Nanobody substitutions against a bacterial DUF6794 domain-containing protein

The nanobody covers a mostly helical surface of a bacterial DUF6794 domain-containing protein. The helices present a mix of aromatic, aliphatic, acidic and small polar side chains, and neighboring loops complete the site. Nothing here rests on a binding measurement: all structures and effects are predictions.

Target sequence: MTDMPAEPWPQTLEEAVESIMAELSQEDKITVRNTPREDLIRFHHGWGTGIRNSFGLWQGNQALLQACNSTFPDDASMVIIEAVWEQLQSS

Starting nanobody: QVQLQESGGGLVQPGGSLRLSCAASGLTFSDYDASWYRQAPGKERELVATTTSIGGRTQYADSVKGRFTISRDNAKNTVSLQMNSLKPEDTAVYYCNLANFRTVSLEDYWGQGTQVTVSS

Residues are numbered sequentially along each chain, without an antibody numbering scheme. In the starting model, the binder's CDR3 lies across the target's Phe43, Trp47 and Phe55 and reaches Glu23 and Asp28. CDR1 meets the target's Asn53 and Ser54, while CDR2 and part of the framework cover its loop residues Pro8, Trp9, Trp58 and Gln59. Each round modifies the best design so far, called the reference, and is compared with it. The starting nanobody is the first reference.

Round 1 makes T103W+V104T in CDR3, and predicted affinity falls sharply. The binder's Thr103 only grazes the target, whereas Val104 sits among the target's Leu24, Asp28, Val32, Phe43 and Trp47 and hydrogen bonds to Asp28 through its backbone. The variant has no reliable pose. A hydroxyl may suit that largely nonpolar site poorly, or the tryptophan may crowd the loop, but the two effects cannot be separated.

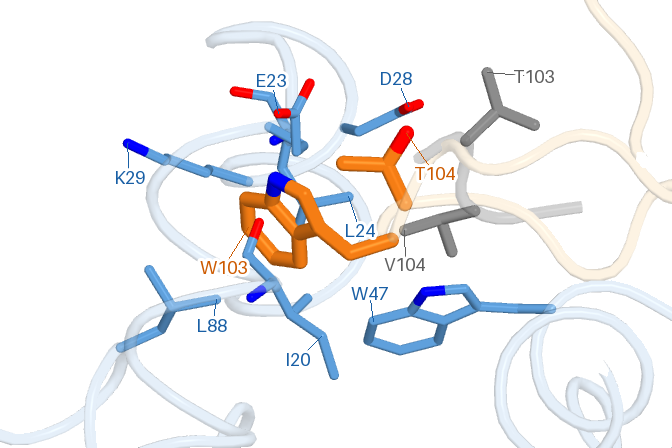
T103W+V104T laid onto the reference pose near target Leu24, Asp28 and Trp47, with old side chains gray, new ones orange and target residues blue. Each close-up shows one of several predicted models, with close polar atoms joined by dashes; only those that persist from model to model count as bonds in the text.

Round 2 tries R57H in CDR2, and predicted affinity is about the same. Arginine rests against the target's Pro8, while the shorter histidine makes no lasting contact. That contact therefore seems to contribute little, and the reference keeps Arg57.

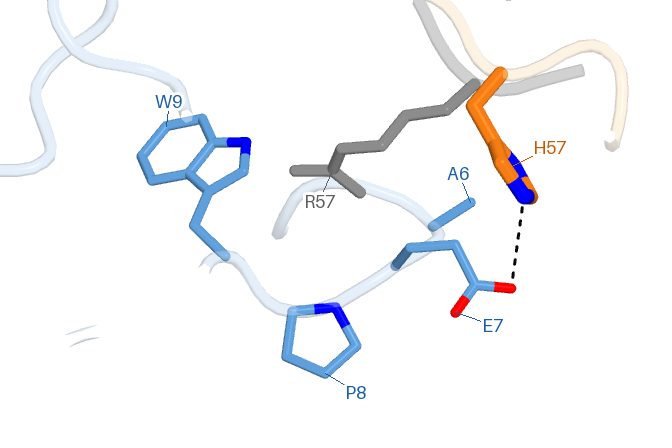
R57H beside target Ala6, Glu7, Pro8 and Trp9.

In round 3, D108L in CDR3 is computed to be strongly unfavorable. The binder's Asp108 lies against the target's Thr49 and hydrogen bonds to it, while its backbone pairs with that of the target's His45. The variant cannot be placed with confidence. A leucine side chain forms no hydrogen bonds, so the loss of a polar anchor is a plausible cause.

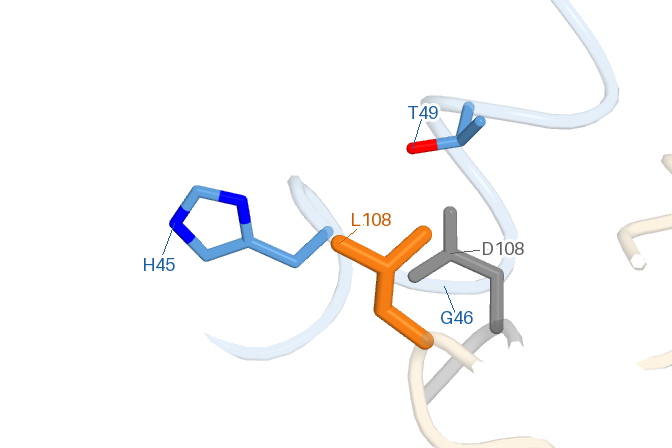
D108L with target His45, Gly46 and Thr49.

Round 4 introduces A99L in CDR3, and computed binding goes down steeply. Alanine sits directly against the target's Thr49, and no dependable complex emerges with leucine. The likely reason is that the chains approach too closely here to admit a larger, branched side chain.

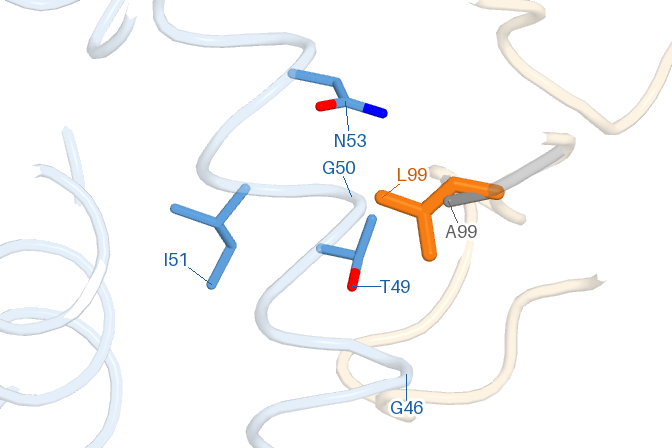
A99L laid onto the reference pose near target Gly46, Thr49, Gly50 and Asn53.

With L106V in CDR3, round 5 sees predicted affinity fall. Leucine reaches the target's Arg42 and Phe43, but the shorter valine merely brushes Gly46 and Trp47. Other loop contacts shift too: the binder's Phe101 and Val104 lose the target's Ile20 and Leu24, respectively, and its Ser105 loses a backbone hydrogen bond to Trp47. New contacts from the binder's Thr103 to Asp28 and Val104 to Thr31 apparently do not compensate.

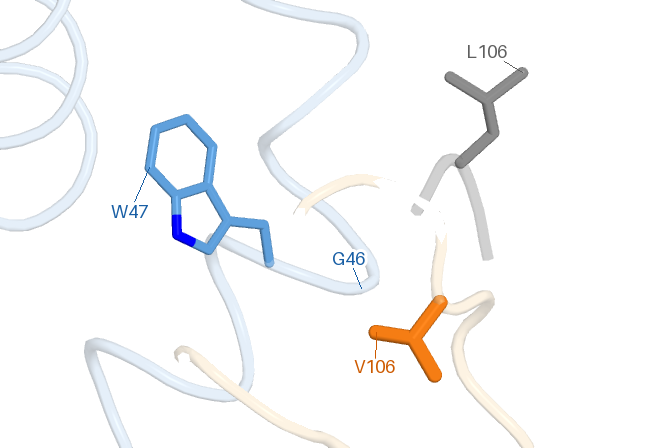
L106V near target Gly46 and Trp47, with the old binder laid onto the new pose.

Round 6 tests F101T in CDR3, which is computed to be highly unfavorable. The binder's Phe101 fills a hollow lined by the target's Ile20, Glu23, Gly50, Ile51, Ser54 and Phe55, and its backbone hydrogen bonds to Trp47. The variant's pose is uncertain. A glycine in a helix leaves room for a flat ring, and the small, polar threonine probably cannot fill that space.

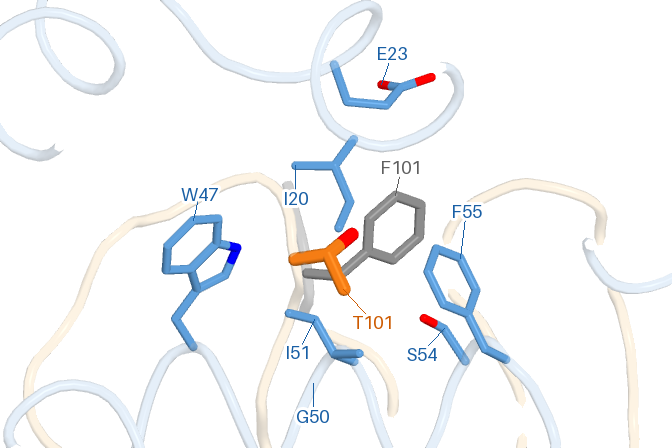
F101T among target Ile20, Trp47, Gly50, Ile51 and Phe55.

Round 7 makes L106F, and computed binding is essentially unchanged. Phenylalanine lies against the target's Arg42 and Phe43 just as leucine does. Taken with the valine result, this suggests that sufficient nonpolar reach matters and that an aromatic ring adds nothing further. Leu106 stays.

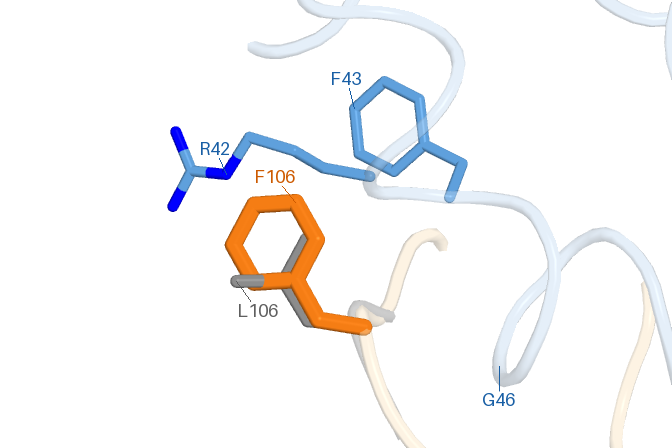
L106F next to target Arg42, Phe43 and Gly46.

In round 8, S35K in CDR1 makes predicted affinity fall a long way. The binder's Ser35 hydrogen bonds to the target's Asn53, as do its Tyr37 and Asn97. No trustworthy pose is found with lysine, whose long, charged side chain probably cannot fit into this compact polar cluster.

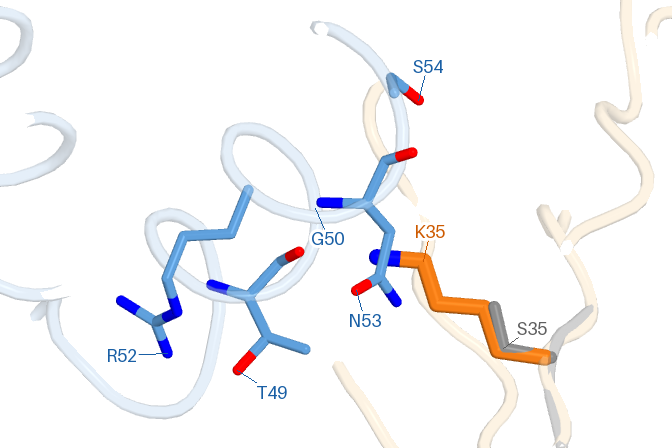
S35K laid onto the reference pose near target Thr49, Arg52, Asn53 and Ser54.

Round 9 combines N100S+E107G in CDR3, and predicted affinity rises. Both positions only skim the target, around His45 to Gly50, before and after. The differences appear elsewhere: the binder's Arg102 gains a salt bridge to the target's Glu23, and its Thr103 and Gln59 gain hydrogen bonds to Asp28 and Trp9, respectively. Meanwhile, its Arg57 leaves Pro8, and its Val104 loses Leu24 and the backbone bond to Asp28. Smaller residues may let the loop settle differently, though neither substitution can be credited alone. Both enter the reference.

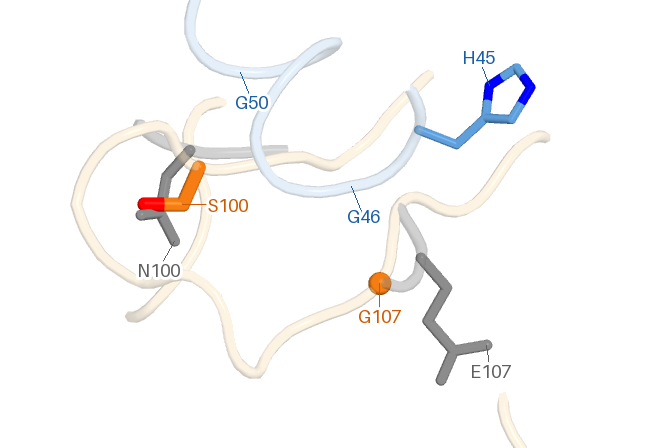
N100S+E107G with target His45, Gly46 and Gly50.

Round 10 tries F101N, and computed binding goes down. Asparagine keeps the backbone bond to the target's Trp47, still touches Gly50 and Ile51, and hydrogen bonds to Ser54, but it lacks the ring's contacts with Glu23 and Phe55. The binder's Asp33 loses its own bond to Ser54, while Arg57 regains Pro8 and Val104 its bond to Asp28. The new polar contact seems a poor exchange for aromatic bulk.

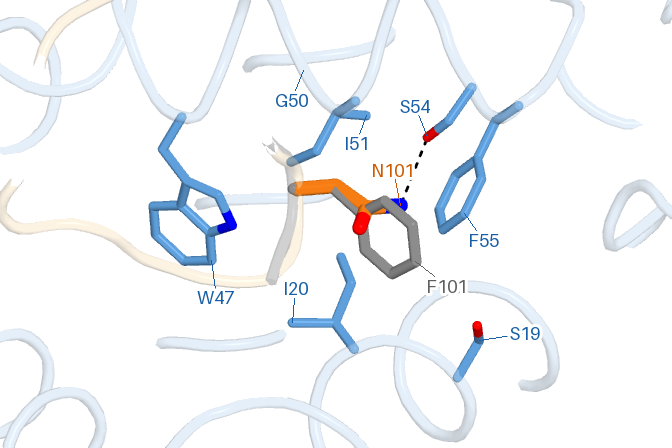
F101N among target Trp47, Gly50, Ile51, Ser54 and Phe55.

In round 11, F101L sends computed binding far down. The ring that spans the target's Gly50, Ile51 and Phe55 is gone, and the variant has no well-defined pose. Being hydrophobic is apparently not enough. Leucine and threonine both fare worse than asparagine, perhaps because a planar amide that can bond to the target's Ser54 partly stands in for a flat ring.

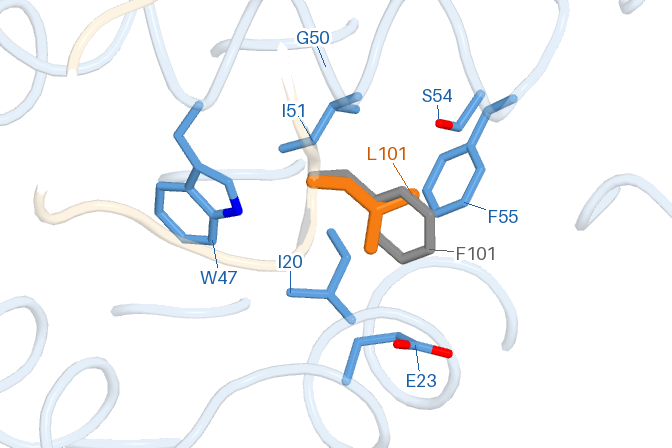
F101L surrounded by target Ile20, Glu23, Gly50, Ile51 and Phe55.

Round 12 places S105P in CDR3, and predicted affinity falls steeply. In the current reference, serine makes only glancing contact with the target's Asp28. Proline settles against the target's Gly46 and Trp47, with a backbone hydrogen bond to the latter. However, the binder loses the Arg102 salt bridge to Glu23, the Thr103 bond to Asp28 and the Val104 contact with Thr31. Proline's restricted backbone may pull these preceding residues out of position.

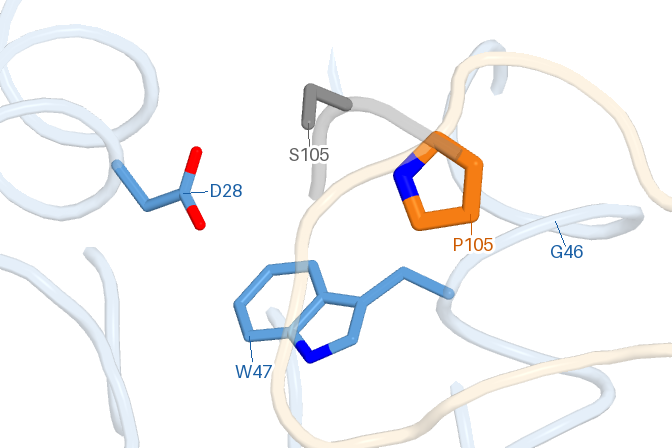
S105P near target Asp28, Gly46 and Trp47.

Round 13 makes D33L+R102K, in CDR1 and CDR3, and the pair is computed to be very unfavorable. In the reference, Asp33 hydrogen bonds to the target's Ser54 and Arg102 pairs with its Glu23. Leucine cannot make that hydrogen bond, and lysine keeps the charge with a different reach and geometry. Without a reliable pose or either single variant, the cause remains open.

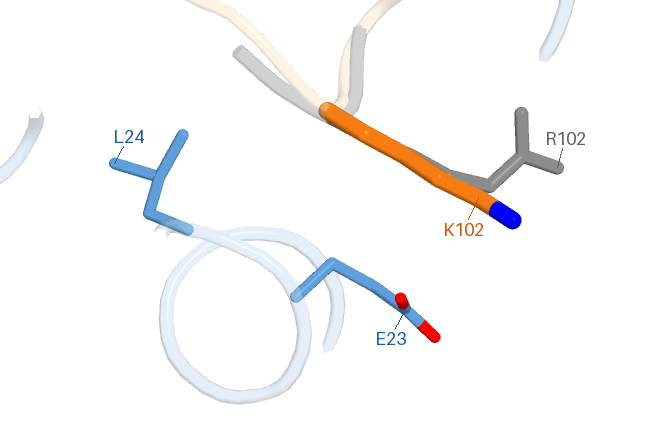
R102K beside target Glu23 and Leu24.

With S105L in round 14, computed binding goes up. Where serine hardly reaches the target's Asp28, leucine rests against Glu27, plausibly on the nonpolar stem of that side chain. The binder's Val104 recovers its backbone bond to Asp28, and its Arg57 returns to Pro8. The salt bridge from the binder's Arg102 to Glu23 disappears, which suggests it is dispensable. Leu105 joins Ser100 and Gly107 in the reference.

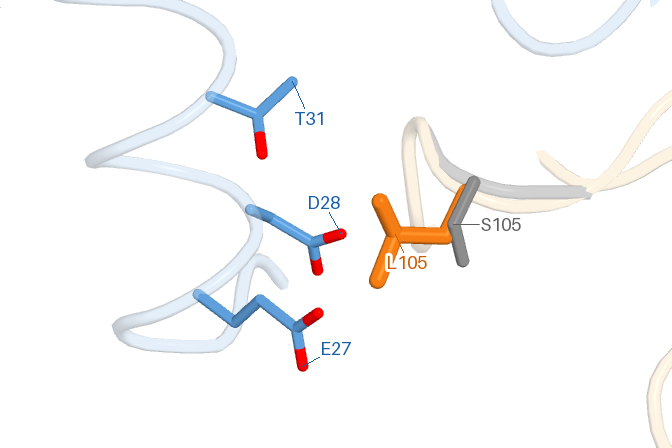
S105L with target Glu27, Asp28 and Thr31.

Round 15 tests D108R, and predicted affinity falls greatly. The binder's Asp108 now lies against the target's His45, Gly46 and Thr49, hydrogen bonding to Thr49 and the Gly46 backbone. Arginine yields no convincing complex. It is long, positive and a hydrogen bond donor, so this result and the one for leucine point toward a site that suits a short acceptor.

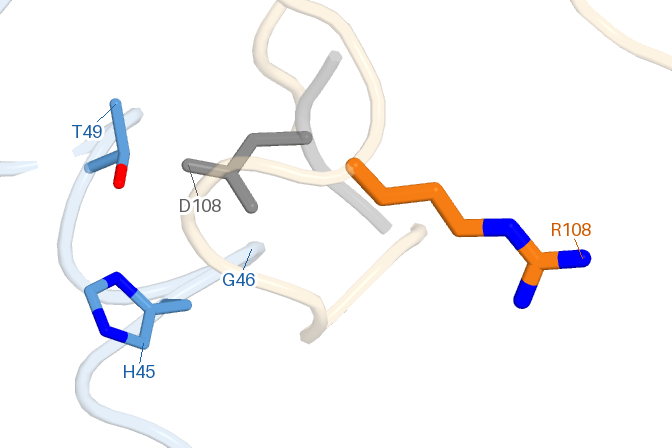
D108R laid onto the reference pose near target His45, Gly46 and Thr49.

In round 16, D33A+F101L is computed to be strongly unfavorable. It removes both the carboxylate that bonds to the target's Ser54 and the ring beside its Gly50 and Phe55, leaving the pose unresolved. F101L alone has a similarly large effect on an earlier reference and could account for this, so little can be concluded about D33A.

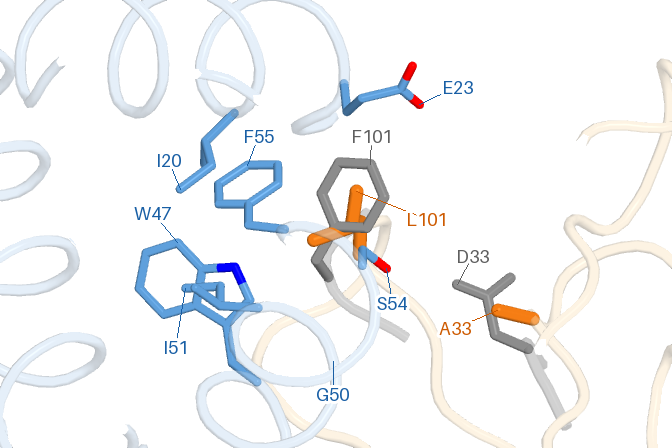
D33A+F101L with target Trp47, Gly50, Ile51, Ser54 and Phe55.

Round 17 makes S100R+R102P in CDR3, and computed binding goes down sharply. The binder's Ser100 lightly touches the target's Gly46, Trp47 and Gly50, and its Arg102 leans on Glu23. The variant cannot be positioned reliably. The new arginine may be too bulky so close to the helix, or proline may distort the loop next to the binder's Phe101, but neither is tested alone.

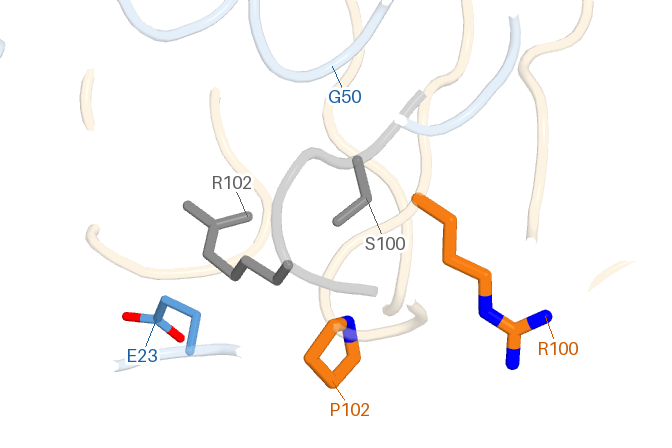
S100R+R102P laid onto the reference pose near target Glu23 and Gly50.

Round 18 tries S100P+D108Y, and predicted affinity falls by a wide margin. Tyrosine replaces the short carboxylate that bonds to the target's Gly46 and Thr49, while proline constrains the backbone at a position with little direct contact. No credible pose results. This agrees with the other losses of Asp108, although the proline may also contribute.

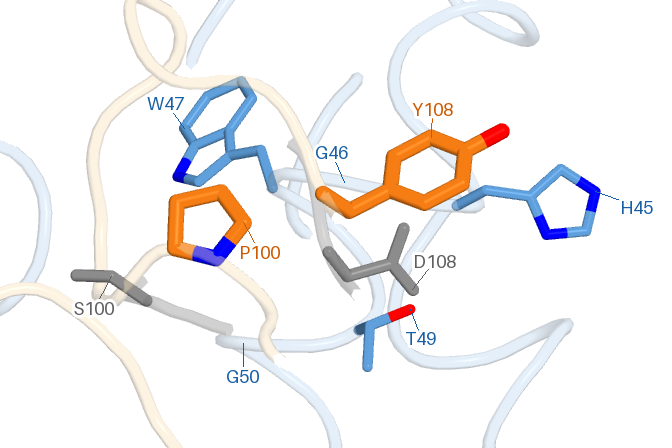
S100P+D108Y with target His45, Gly46, Trp47, Thr49 and Gly50.

In round 19, T50Y in CDR2 is computed to be favorable. Threonine scarcely reaches the target's Asn53, whereas tyrosine covers Asn53 and Ser54 and hydrogen bonds to Ser54. The binder's Asp33 and Gln59 give up their bonds to that serine. Its Gln59 now bonds to the target's Asn53 backbone and the target's own Gln59, and its Arg57 bonds to the Pro8 backbone. The ring probably fills spare room while its hydroxyl takes over a polar role. Tyr50 is kept.

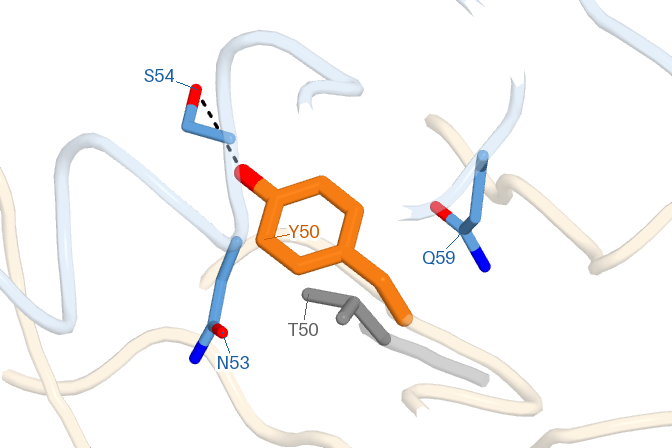
T50Y beside target Asn53, Ser54 and Gln59.

The best design overall is that of round 19, carrying T50Y+N100S+S105L+E107G. Its predicted affinity is far above that of the starting nanobody, and its interface is modelled with confidence.

Final nanobody: QVQLQESGGGLVQPGGSLRLSCAASGLTFSDYDASWYRQAPGKERELVAYTTSIGGRTQYADSVKGRFTISRDNAKNTVSLQMNSLKPEDTAVYYCNLASFRTVLLGDYWGQGTQVTVSS

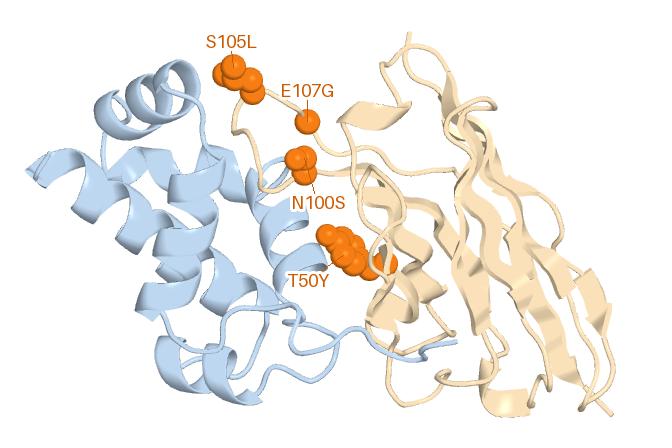
The whole final complex, with the target pale blue, the binder pale orange and the side chains that differ from the start as orange spheres.

Against this target, the predictions favor a CDR3 with nonpolar anchors and a short polar one. The binder's position 101 does best with phenylalanine, whose flat ring lies over the target's Gly50, Ile51 and Phe55. Its Val104 occupies the patch formed by Val32, Phe43 and Trp47, although that position is never varied alone. Aspartate is preferred at binder position 108, where it bonds to Gly46 and Thr49. Leucine suits position 105, either leucine or phenylalanine serves at 106, and the small Ser100 and Gly107 are favored as a pair.

Around the target's Asn53 and Ser54, the models favor hydrogen bonding partners: the binder's Ser35, Tyr37 and Asn97 for the asparagine, and a tyrosine at 50 that covers both residues. They argue against large side chains at the close-fitting binder positions 35 and 99, shortening 106 to valine, putting proline at 105, and giving up either the ring at 101 or the carboxylate at 108.